# Fitting a minibinder to a Legionella bile acid beta-glucosidase

The target is a Legionella protein described as a bile acid beta-glucosidase, and the sequence used here may be just one domain of it. Its binding site is built mostly from helices. The binder is a 63-residue minibinder with three helices of its own. Every structure and outcome below is a computational prediction, and none comes from an assay.

Target sequence: MYSDELFDHTFNECVNEWNNVIVPYYNNFLDYIKNCDPRSPMISRYIEQGWTHYAYLHRNLAEKIYTELKMVEDELSPQQKARYNELVTYMKDSLTDEKQTFNQIVQARKRQLNNPIPMPIFEEQIESNQIFPDNSIYHCISFE

Starting binder: MLSKEEVLRILDKIERFAKVAIDISFGLYEFVLLGDDDDDEKKRRLLSDEKFKKKLKEEFKKD

Predicted complex (target, then binder):
């Protein structure tokens, strides 16, 4: 049986990478997309680079989980395997929520372009940030 | 000076790149980490840095 101490250490490392690397990157990149000027000549390059890095962050975490936990899944206790499945399912389900949230952000950007807001309202909305959905931010995984 | 139509096309591209990156990442969690497929060689290839980079570039170039 895989020791609980080793499992907890590896599990917590994966949670920390999600919370301290992936979540902050996504939130910063999302803020960039909300505020970027699509007329900028570099915009397509920055967007491609940003989504490429996003995908690599997930690939790096998935590789860690695969090599340290999935490959030894037959050695995990039933309780450890349930925790593994909970963690990975939470990460997977978060991506489903992200895709819908990001679609809403792009639609909001398109509405602004098609129906420009008068200058005084635009200045107020910049401070309030009310043009975009409130639930556009990644959620950290919380344990104990 | 970009036209309104060119800006809309850029916004569509931004959304398409997001879908590609998120769908590829979702596949890692769903099929590599949660899947019961016994093909470890296929899973290791999907996690390969060279193959992952190539897949991203191919998907970004579609349409």
């Amino acid at each position: 049986m895989y020791s609980d101490e080793l499992f907890d250490h590896t599990f917590n490392e994966c949670v920390n990478e999600w919370n301290n690397v992936i979540v902050p990157y996504y939130n910063n990149f999302l803020d960039y997309i909300k505020n970027c000027d699509p007329r900028s000549p570099m915009i397509s390059r920055y967007i491609e680079q940003g989504w490429t890095h996003y995908a690599y962050l997930h690939r790096n975490l998935a590789e860690k989980i695969y090599t340290e936990l999935k490959m030894v899944e037959d050695e995990l206790s039933p309780q450890q395997k349930a925790r593994y499945n909970e963690l990975v399912t939470y990460m997977k389900d978060s991506l489903t929520d992200e895709k819908q949230t990001f679609n809403q952000i792009v639609q909001a950007r398109k509405r602004q372009l098609n129906n420009p807001i008068p200058m005084p309202i635009f200045e107020e909305q910049i401070e309030s940030n009310q043009i975009f959905p409130d639930n556009s931010i990644y959620h950290c995984i919380s344990f104990e | 000076m970009l036209s309104k139509e060119e800006v809309l096309r850029i916004l569509d591209k931004i959304e398409r790149f997001a879908k590609v990156a998120i769908d590829i990442s979702f596949g890692l969690y769903e099929f590599v980490l949660l899947g019961d497929d016994d093909d470890d060689e296929k899973k290791r290839r999907l996690l390969s840095d060279e193959k992952f980079k190539k897949k991203l570039k191919e998907e970004f170039k579609k349409d």

The binder's long helix 1 runs from the target's P38 and L113, past W51 and Y54, to H58 and V88. Helix 3 lies alongside, against the target's T52, A55 and Y56. Each trial applies mutations to the running best, which is replaced only when a variant improves on it. Mutations always refer to the binder.

## The first half of helix 1

Trial 1 makes I14M and L47F. The bottom line is improved predicted binding. In helix 1, the flexible methionine keeps the target's I47 and trades I33 for P38 and I43. In helix 2, the phenylalanine keeps the backbone hydrogen bond to the target's R59 and adds packing against R59, A62, E63 and Y66. Both plausibly cover more nonpolar surface, though the credit cannot be divided. Both are carried forward.

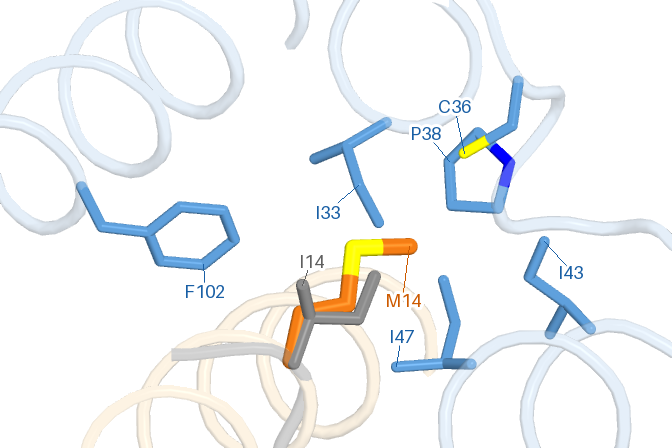
I14M among the target's I33, P38, I43 and I47, with the old side chain gray, the new one orange and target residues blue. Only one of the repeated predictions is pictured each time, with dashes for its possible hydrogen bonds; the text counts only contacts that most of the models share.

Trial 2 makes K13F and E15D, and predicted binding falls. The binder's K13 only grazes the target's S44, while phenylalanine rests on S44 and I47. Aspartate at 15 still hydrogen-bonds to the target's N103 but no longer packs against it, and the binder's V7 leaves P38 and R39. The shorter acid may fit less snugly, or the new ring may shift the helix.

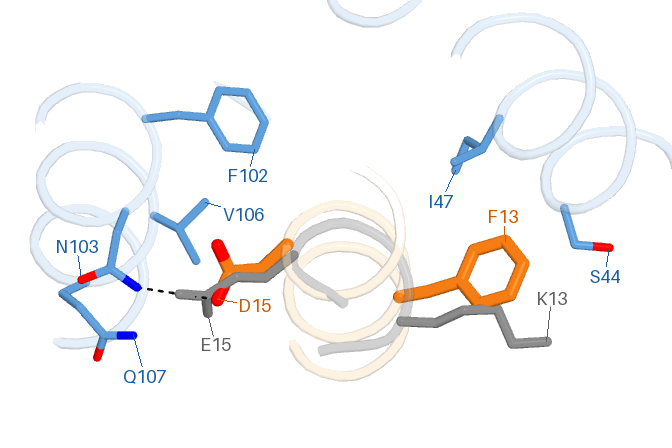
E15D and K13F with the target's S44, I47, N103 and V106.

Trial 3 combines M14I, K43R, L56M and K57E, which are expected to weaken the complex. Back as isoleucine, position 14 keeps the target's I47 but gives up P38 and I43. Methionine at 56 holds the target's A55 and loses T52. Arginine at 43 lies on the target's Y66 as lysine does, and position 57 makes no lasting contact either way. Thinner packing at 14 and 56 is a reasonable suspect.

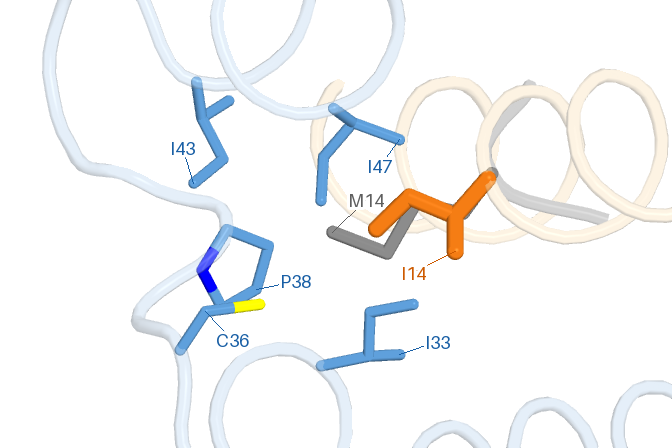
M14I beside the target's P38, I43 and I47.

## The aromatic middle of the site

Trial 4 brings I22L, E30S, K53I and F60I. The model says the interface is much weaker. Leucine at 22 keeps most of isoleucine's partners but misses the target's L95. In helix 3, the binder's F60 spreads over the target's E48, W51 and T52, whereas isoleucine just brushes T52. Serine at 30 gains a hydrogen bond to the target's K92, and isoleucine at 53 meets Y56, but these apparently cannot repay the lost packing.

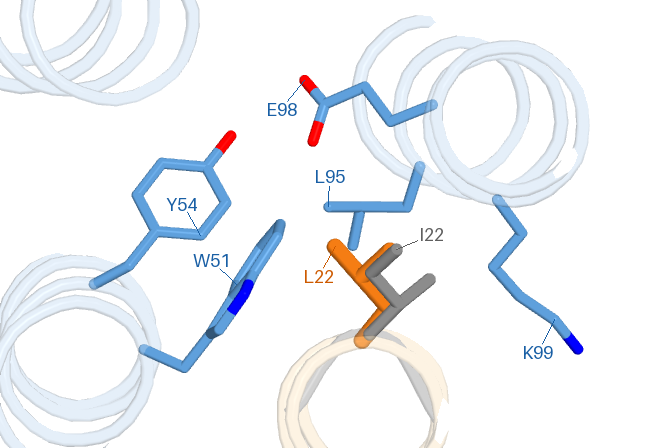
I22L with the target's W51, Y54, L95, E98 and K99.

Trial 5 makes F17Y and F26Y. All told, this variant is predicted to bind about as well as the running best. Both helix 1 rings keep their target partners: I47, E48 and W51 for position 17, and K92 and L95 for position 26. The hydroxyl at 26 adds a hydrogen bond to K92, which may do little more than replace bonds to water. Neither mutation is kept.

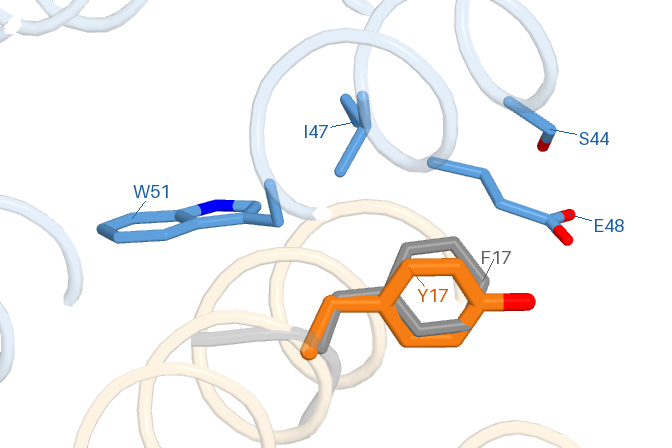
F17Y against the target's I47, E48 and W51.

Trial 6 pairs E15M with L56G, and the bottom line is far poorer predicted binding. Methionine at 15 reaches the target's K99 and F102 but cannot keep glutamate's hydrogen bond to N103. Glycine at 56 abandons the target's T52 and A55. Since glycine also tends to loosen helices, the cost may include the stability of helix 3.

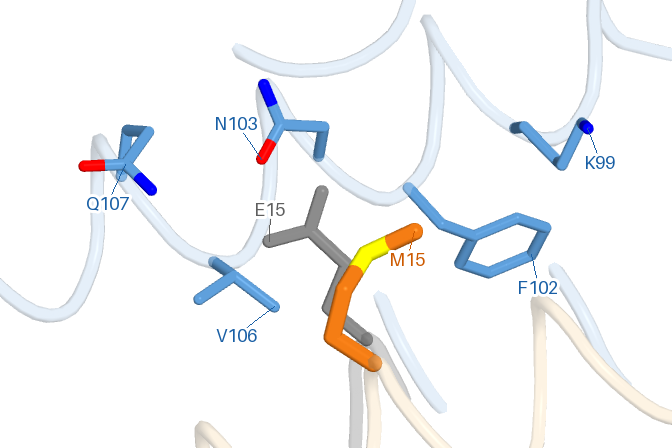
E15M near the target's K99, F102, N103 and V106.

Trial 7 makes S25K and K43L, after which predicted binding drops sharply. The binder's small S25 touches the target's H58. Lysine extends to Y54, A55 and L95 and forms a salt bridge with E98, while leucine at 43 stays on Y66. However, the binder's F17 loses the target's I47, and A21 loses Y54. A long, charged side chain may be crowding a spot where the helix needs to sit close.

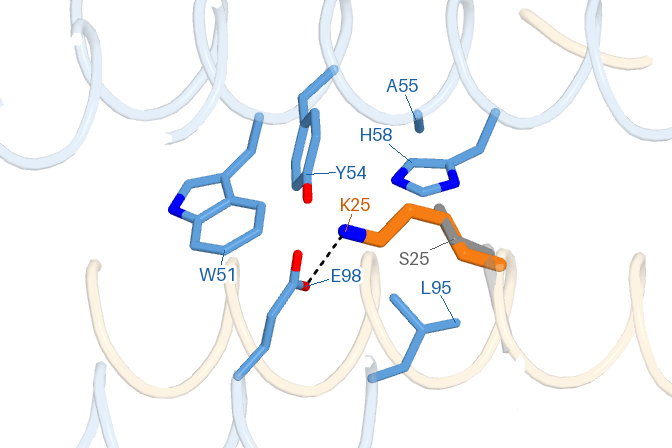
S25K among the target's Y54, A55, H58, L95 and E98.

Trial 8 combines F17L, S25I, Y29W and F52I, a set expected to weaken the complex. Leucine at 17 only skims the target's I47, E48 and W51, and isoleucine at 52 loses A55. Isoleucine at 25 adds the target's Y54, A55 and L95. Tryptophan at 29 keeps the hydrogen bond to H58 but exchanges W18, V88 and L95 for L61 and I65. The binder's A21 and I22 both leave the target's Y54, again suggesting that extra bulk displaces helix 1.

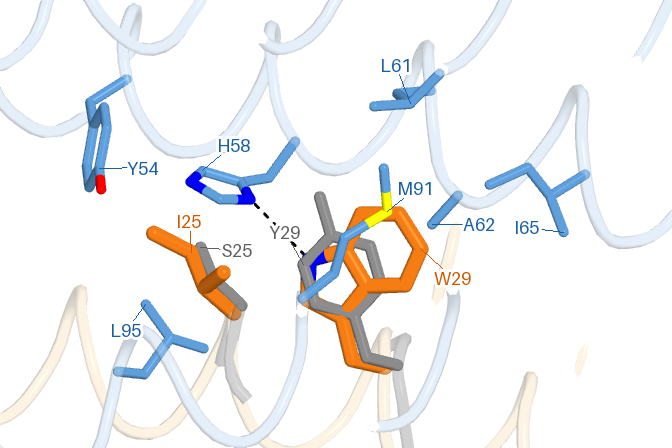
Y29W and S25I with the target's Y54, H58, L61, I65, M91 and L95.

## The far end of helix 1 and its neighbors

Trial 9 makes L33A and F52G, and the model says the interface weakens greatly. Alanine at 33 retains the backbone hydrogen bond to the target's K70 but is too short for V88 and K92. Glycine at 52 gives up the target's A55, Y56 and R59. Farther off, the binder's E15 loses its hydrogen bond to N103, so removing these hydrophobic side chains seems to unsettle the whole fit.

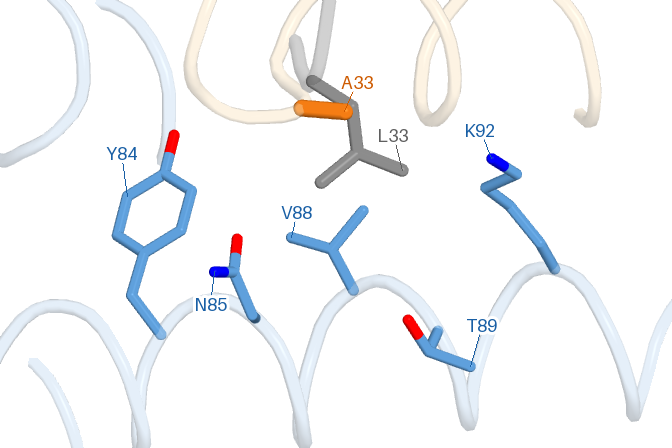
L33A facing the target's N85, V88 and K92.

Trial 10 pairs F26Y with L28K. All told, the variant is predicted to bind far more weakly. Tyrosine at 26 makes the same contacts as in trial 5, where it appears harmless, so suspicion falls on position 28. Leucine there lies against the target's H58 and R59, while lysine keeps only R59. Placing a positive charge beside that arginine is probably unfavorable.

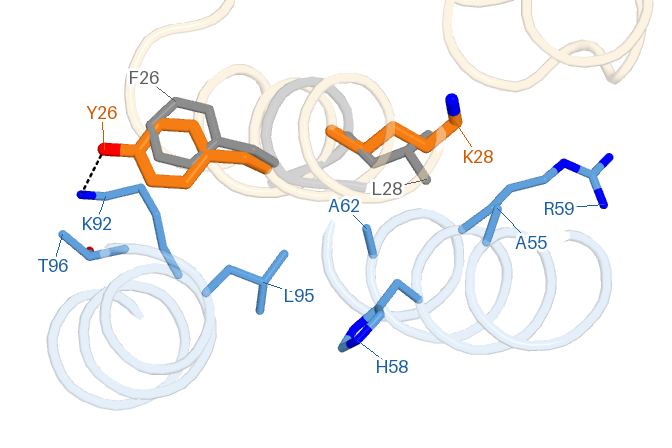
F26Y and L28K with the target's H58, R59, K92 and L95.

Trial 11 brings E15I, F17K, Y29G and F60H. The bottom line is much poorer predicted binding, and the binder cannot be placed reliably, so there are no new contacts to read. The mutations remove the glutamate that bonds to the target's N103, both phenylalanines on W51, and the tyrosine lodged among H58, V88, M91 and L95. That may simply be too much of the interface to lose at once.

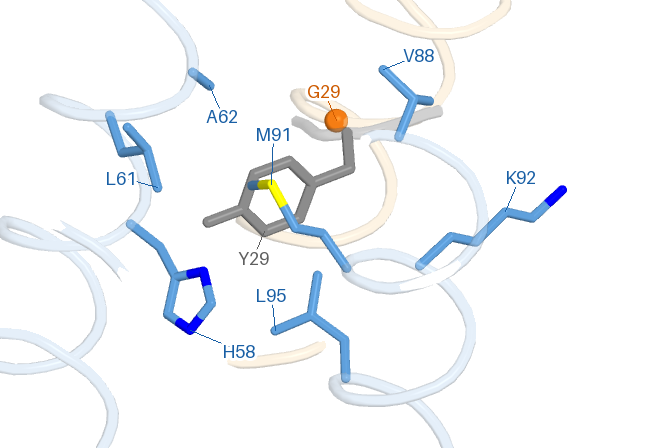
Y29G and the target's H58, A62, V88, M91, K92 and L95.

Trial 12 makes K19N, A21M, D23N and S48M, and predicted binding is greatly reduced. Asparagine at 19 gains a hydrogen bond to the target's N103, while the binder's E15 loses its own. At 23, the salt bridge to the target's K99 becomes a neutral hydrogen bond. Methionine at 21 swaps the target's Y54 for A55, and loop position 48 still hardly meets R59. Crowding at 21 and the lost charge pair are both plausible costs.

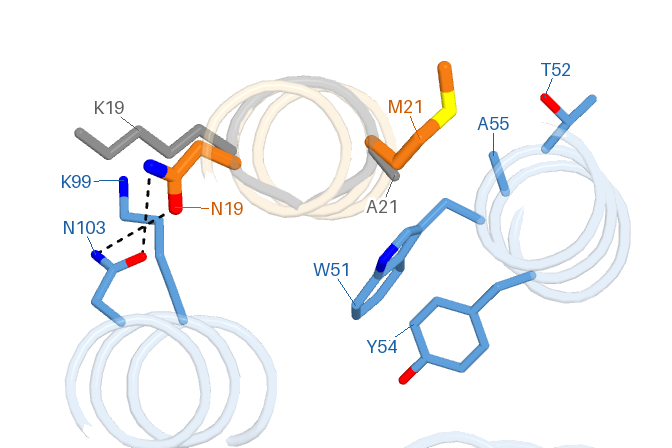
A21M and K19N with the target's W51, Y54, A55, K99 and N103.

Trial 13 combines D23E, F26W, Y29L and F52Y, which are expected to weaken the complex substantially. Glutamate at 23 preserves the salt bridge to the target's K99, and tryptophan at 26 keeps K92 and L95. Leucine at 29 cannot hydrogen-bond to the target's H58 and also loses W18 and L95. Tyrosine at 52 lets go of R59. The largest local loss is at 29, though the trial does not isolate it.

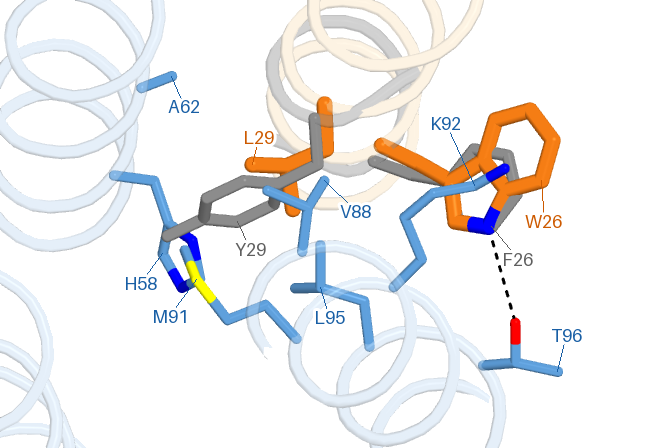
Y29L and F26W among the target's H58, V88, M91, K92 and L95.

Trial 14 makes Y29T, D37M, F47R and S48W. The model says the interface is far weaker and offers no dependable arrangement of the complex. Threonine is probably too short to fill the tyrosine's pocket, and arginine at 47 would put a positive charge by the target's R59. Removing the binder's D37 from beside the like-charged target E73 does not rescue the variant, nor does enlarging the marginal position 48.

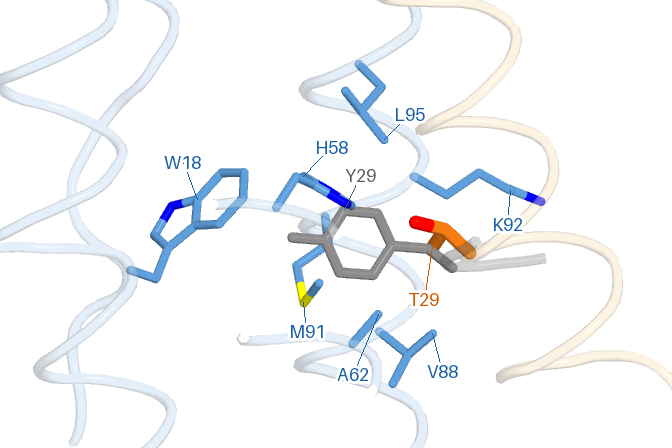
Y29T with the target's W18, H58, V88, M91 and L95.

Trial 15 pairs I10V with L33F. All told, the variant is predicted to bind more weakly. Valine at 10 keeps the target's P38 and I43. Phenylalanine at 33 keeps V88 and reaches N85, but loses K92 and the backbone hydrogen bond to K70. The binder's Y29 and V32 also come off the target's V88, so the ring may be nudging the end of the helix away.

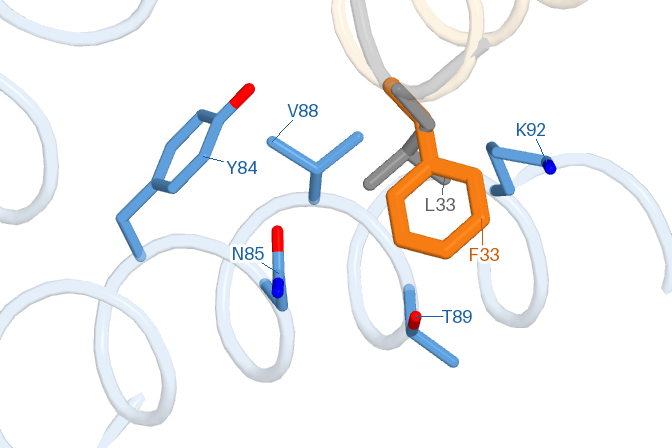
L33F beside the target's N85, V88 and K92.

Trial 16 brings L8F, K13L, A21Q and E30F. The bottom line is far poorer predicted binding, with no trustworthy placement to explain it. In the running best, the binder's L8 lies on the target's K110 and L113, while K13 and E30 are peripheral. The binder's A21 sits against the target's W51 and Y54, where a longer, polar glutamine may not fit.

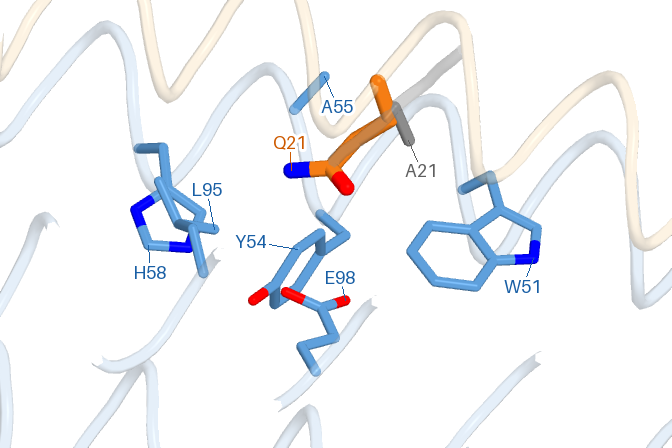
A21Q near the target's W51, Y54 and A55.

## Helices 2 and 3 against the target

Trial 17 makes F17L, K43R, D49E and F52I, and predicted binding improves. At the start of helix 3, glutamate at 49 keeps aspartate's salt bridge to the target's R59, and its extra methylene adds packing on R59 and Y56. Arginine at 43 stays on the target's Y66. Leucine at 17 retains only E48, isoleucine at 52 drops A55, and the binder's F60 picks up the target's S44 and R45.

F17L, K43R and F52I each appear in earlier variants predicted to be weaker, which makes D49E a tempting explanation, but it is never tested alone. All four are carried forward.

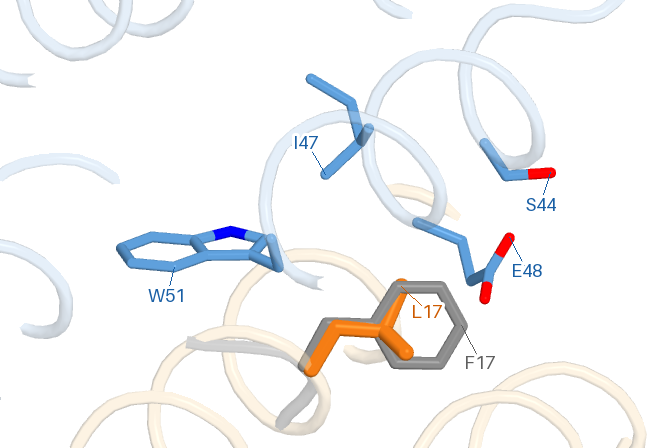
F17L with the target's S44, I47, E48 and W51.

Trial 18 pairs L8M with L56Y, which are expected to weaken the complex greatly. Methionine at 8 keeps the target's K110 and L113. Tyrosine at 56 keeps T52, reaches W51 and hydrogen-bonds to its backbone, but the binder's F60 loses the target's S44 and R45. The larger ring may push helix 3 out of position, although the contacts alone do not explain so large a drop.

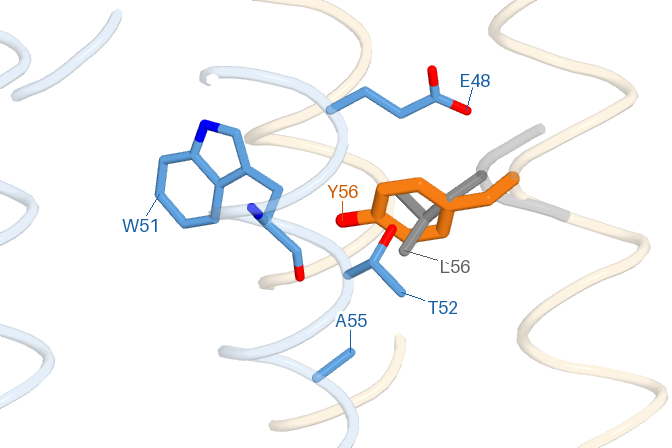
L56Y against the target's W51, T52 and A55.

Trial 19 combines K13F, F26Y, Y29L and R43E. The model says the interface is much weaker. Phenylalanine at 13 again gains the target's S44 and I47, tyrosine at 26 keeps K92 and L95, and glutamate at 43 stays on Y66. Leucine at 29 loses the target's A62 and all contact with H58, hydrogen bond included. The binder's F47 also loses its backbone bond to R59. As in trial 13, leucine appears a poor substitute for this tyrosine.

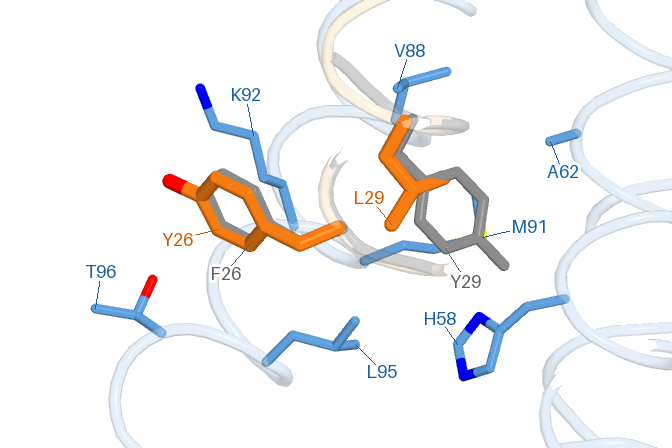
Y29L and F26Y with the target's H58, A62, V88, K92 and L95.

## What this target wants

The overall best is the trial 17 design, carrying I14M, F17L, K43R, L47F, D49E and F52I. Its interface is modelled with confidence, and its predicted binding is far better than that of the starting binder.

Final binder: MLSKEEVLRILDKMERLAKVAIDISFGLYEFVLLGDDDDDEKRRRLFSEEKIKKKLKEEFKKD

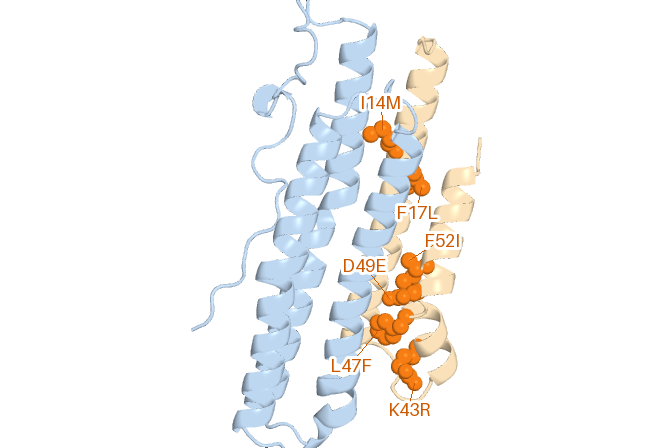
The whole final complex, with the target pale blue, the binder pale orange and side chains that differ from the start as orange spheres.

The predictions favor a closely seated helix 1 with tyrosine at 29, hydrogen-bonded to the target's H58 and packed among V88, M91 and L95. Every variant replacing it fares worse, though always alongside other mutations. Around it, they favor small residues at 21 and 25 and aliphatic ones at 14, 22, 28 and 33. Position 17 accepts phenylalanine, tyrosine or leucine in the right company, and 26 accepts phenylalanine or tyrosine.

On helices 2 and 3, the favored design places phenylalanines at 47 and 60 and medium-sized hydrophobic side chains at 52 and 56. Its acidic residues at 12, 15, 23 and 49 meet the target's K110, N103, K99 and R59, respectively.

The predictions argue against bulk at 21 or 25, a large ring at 33 or 56, glycine at helical contact positions, and positive charge at 28 or 47 beside the target's R59. Above all, they disfavor gaining a hydrogen bond or salt bridge at the expense of the surrounding packing.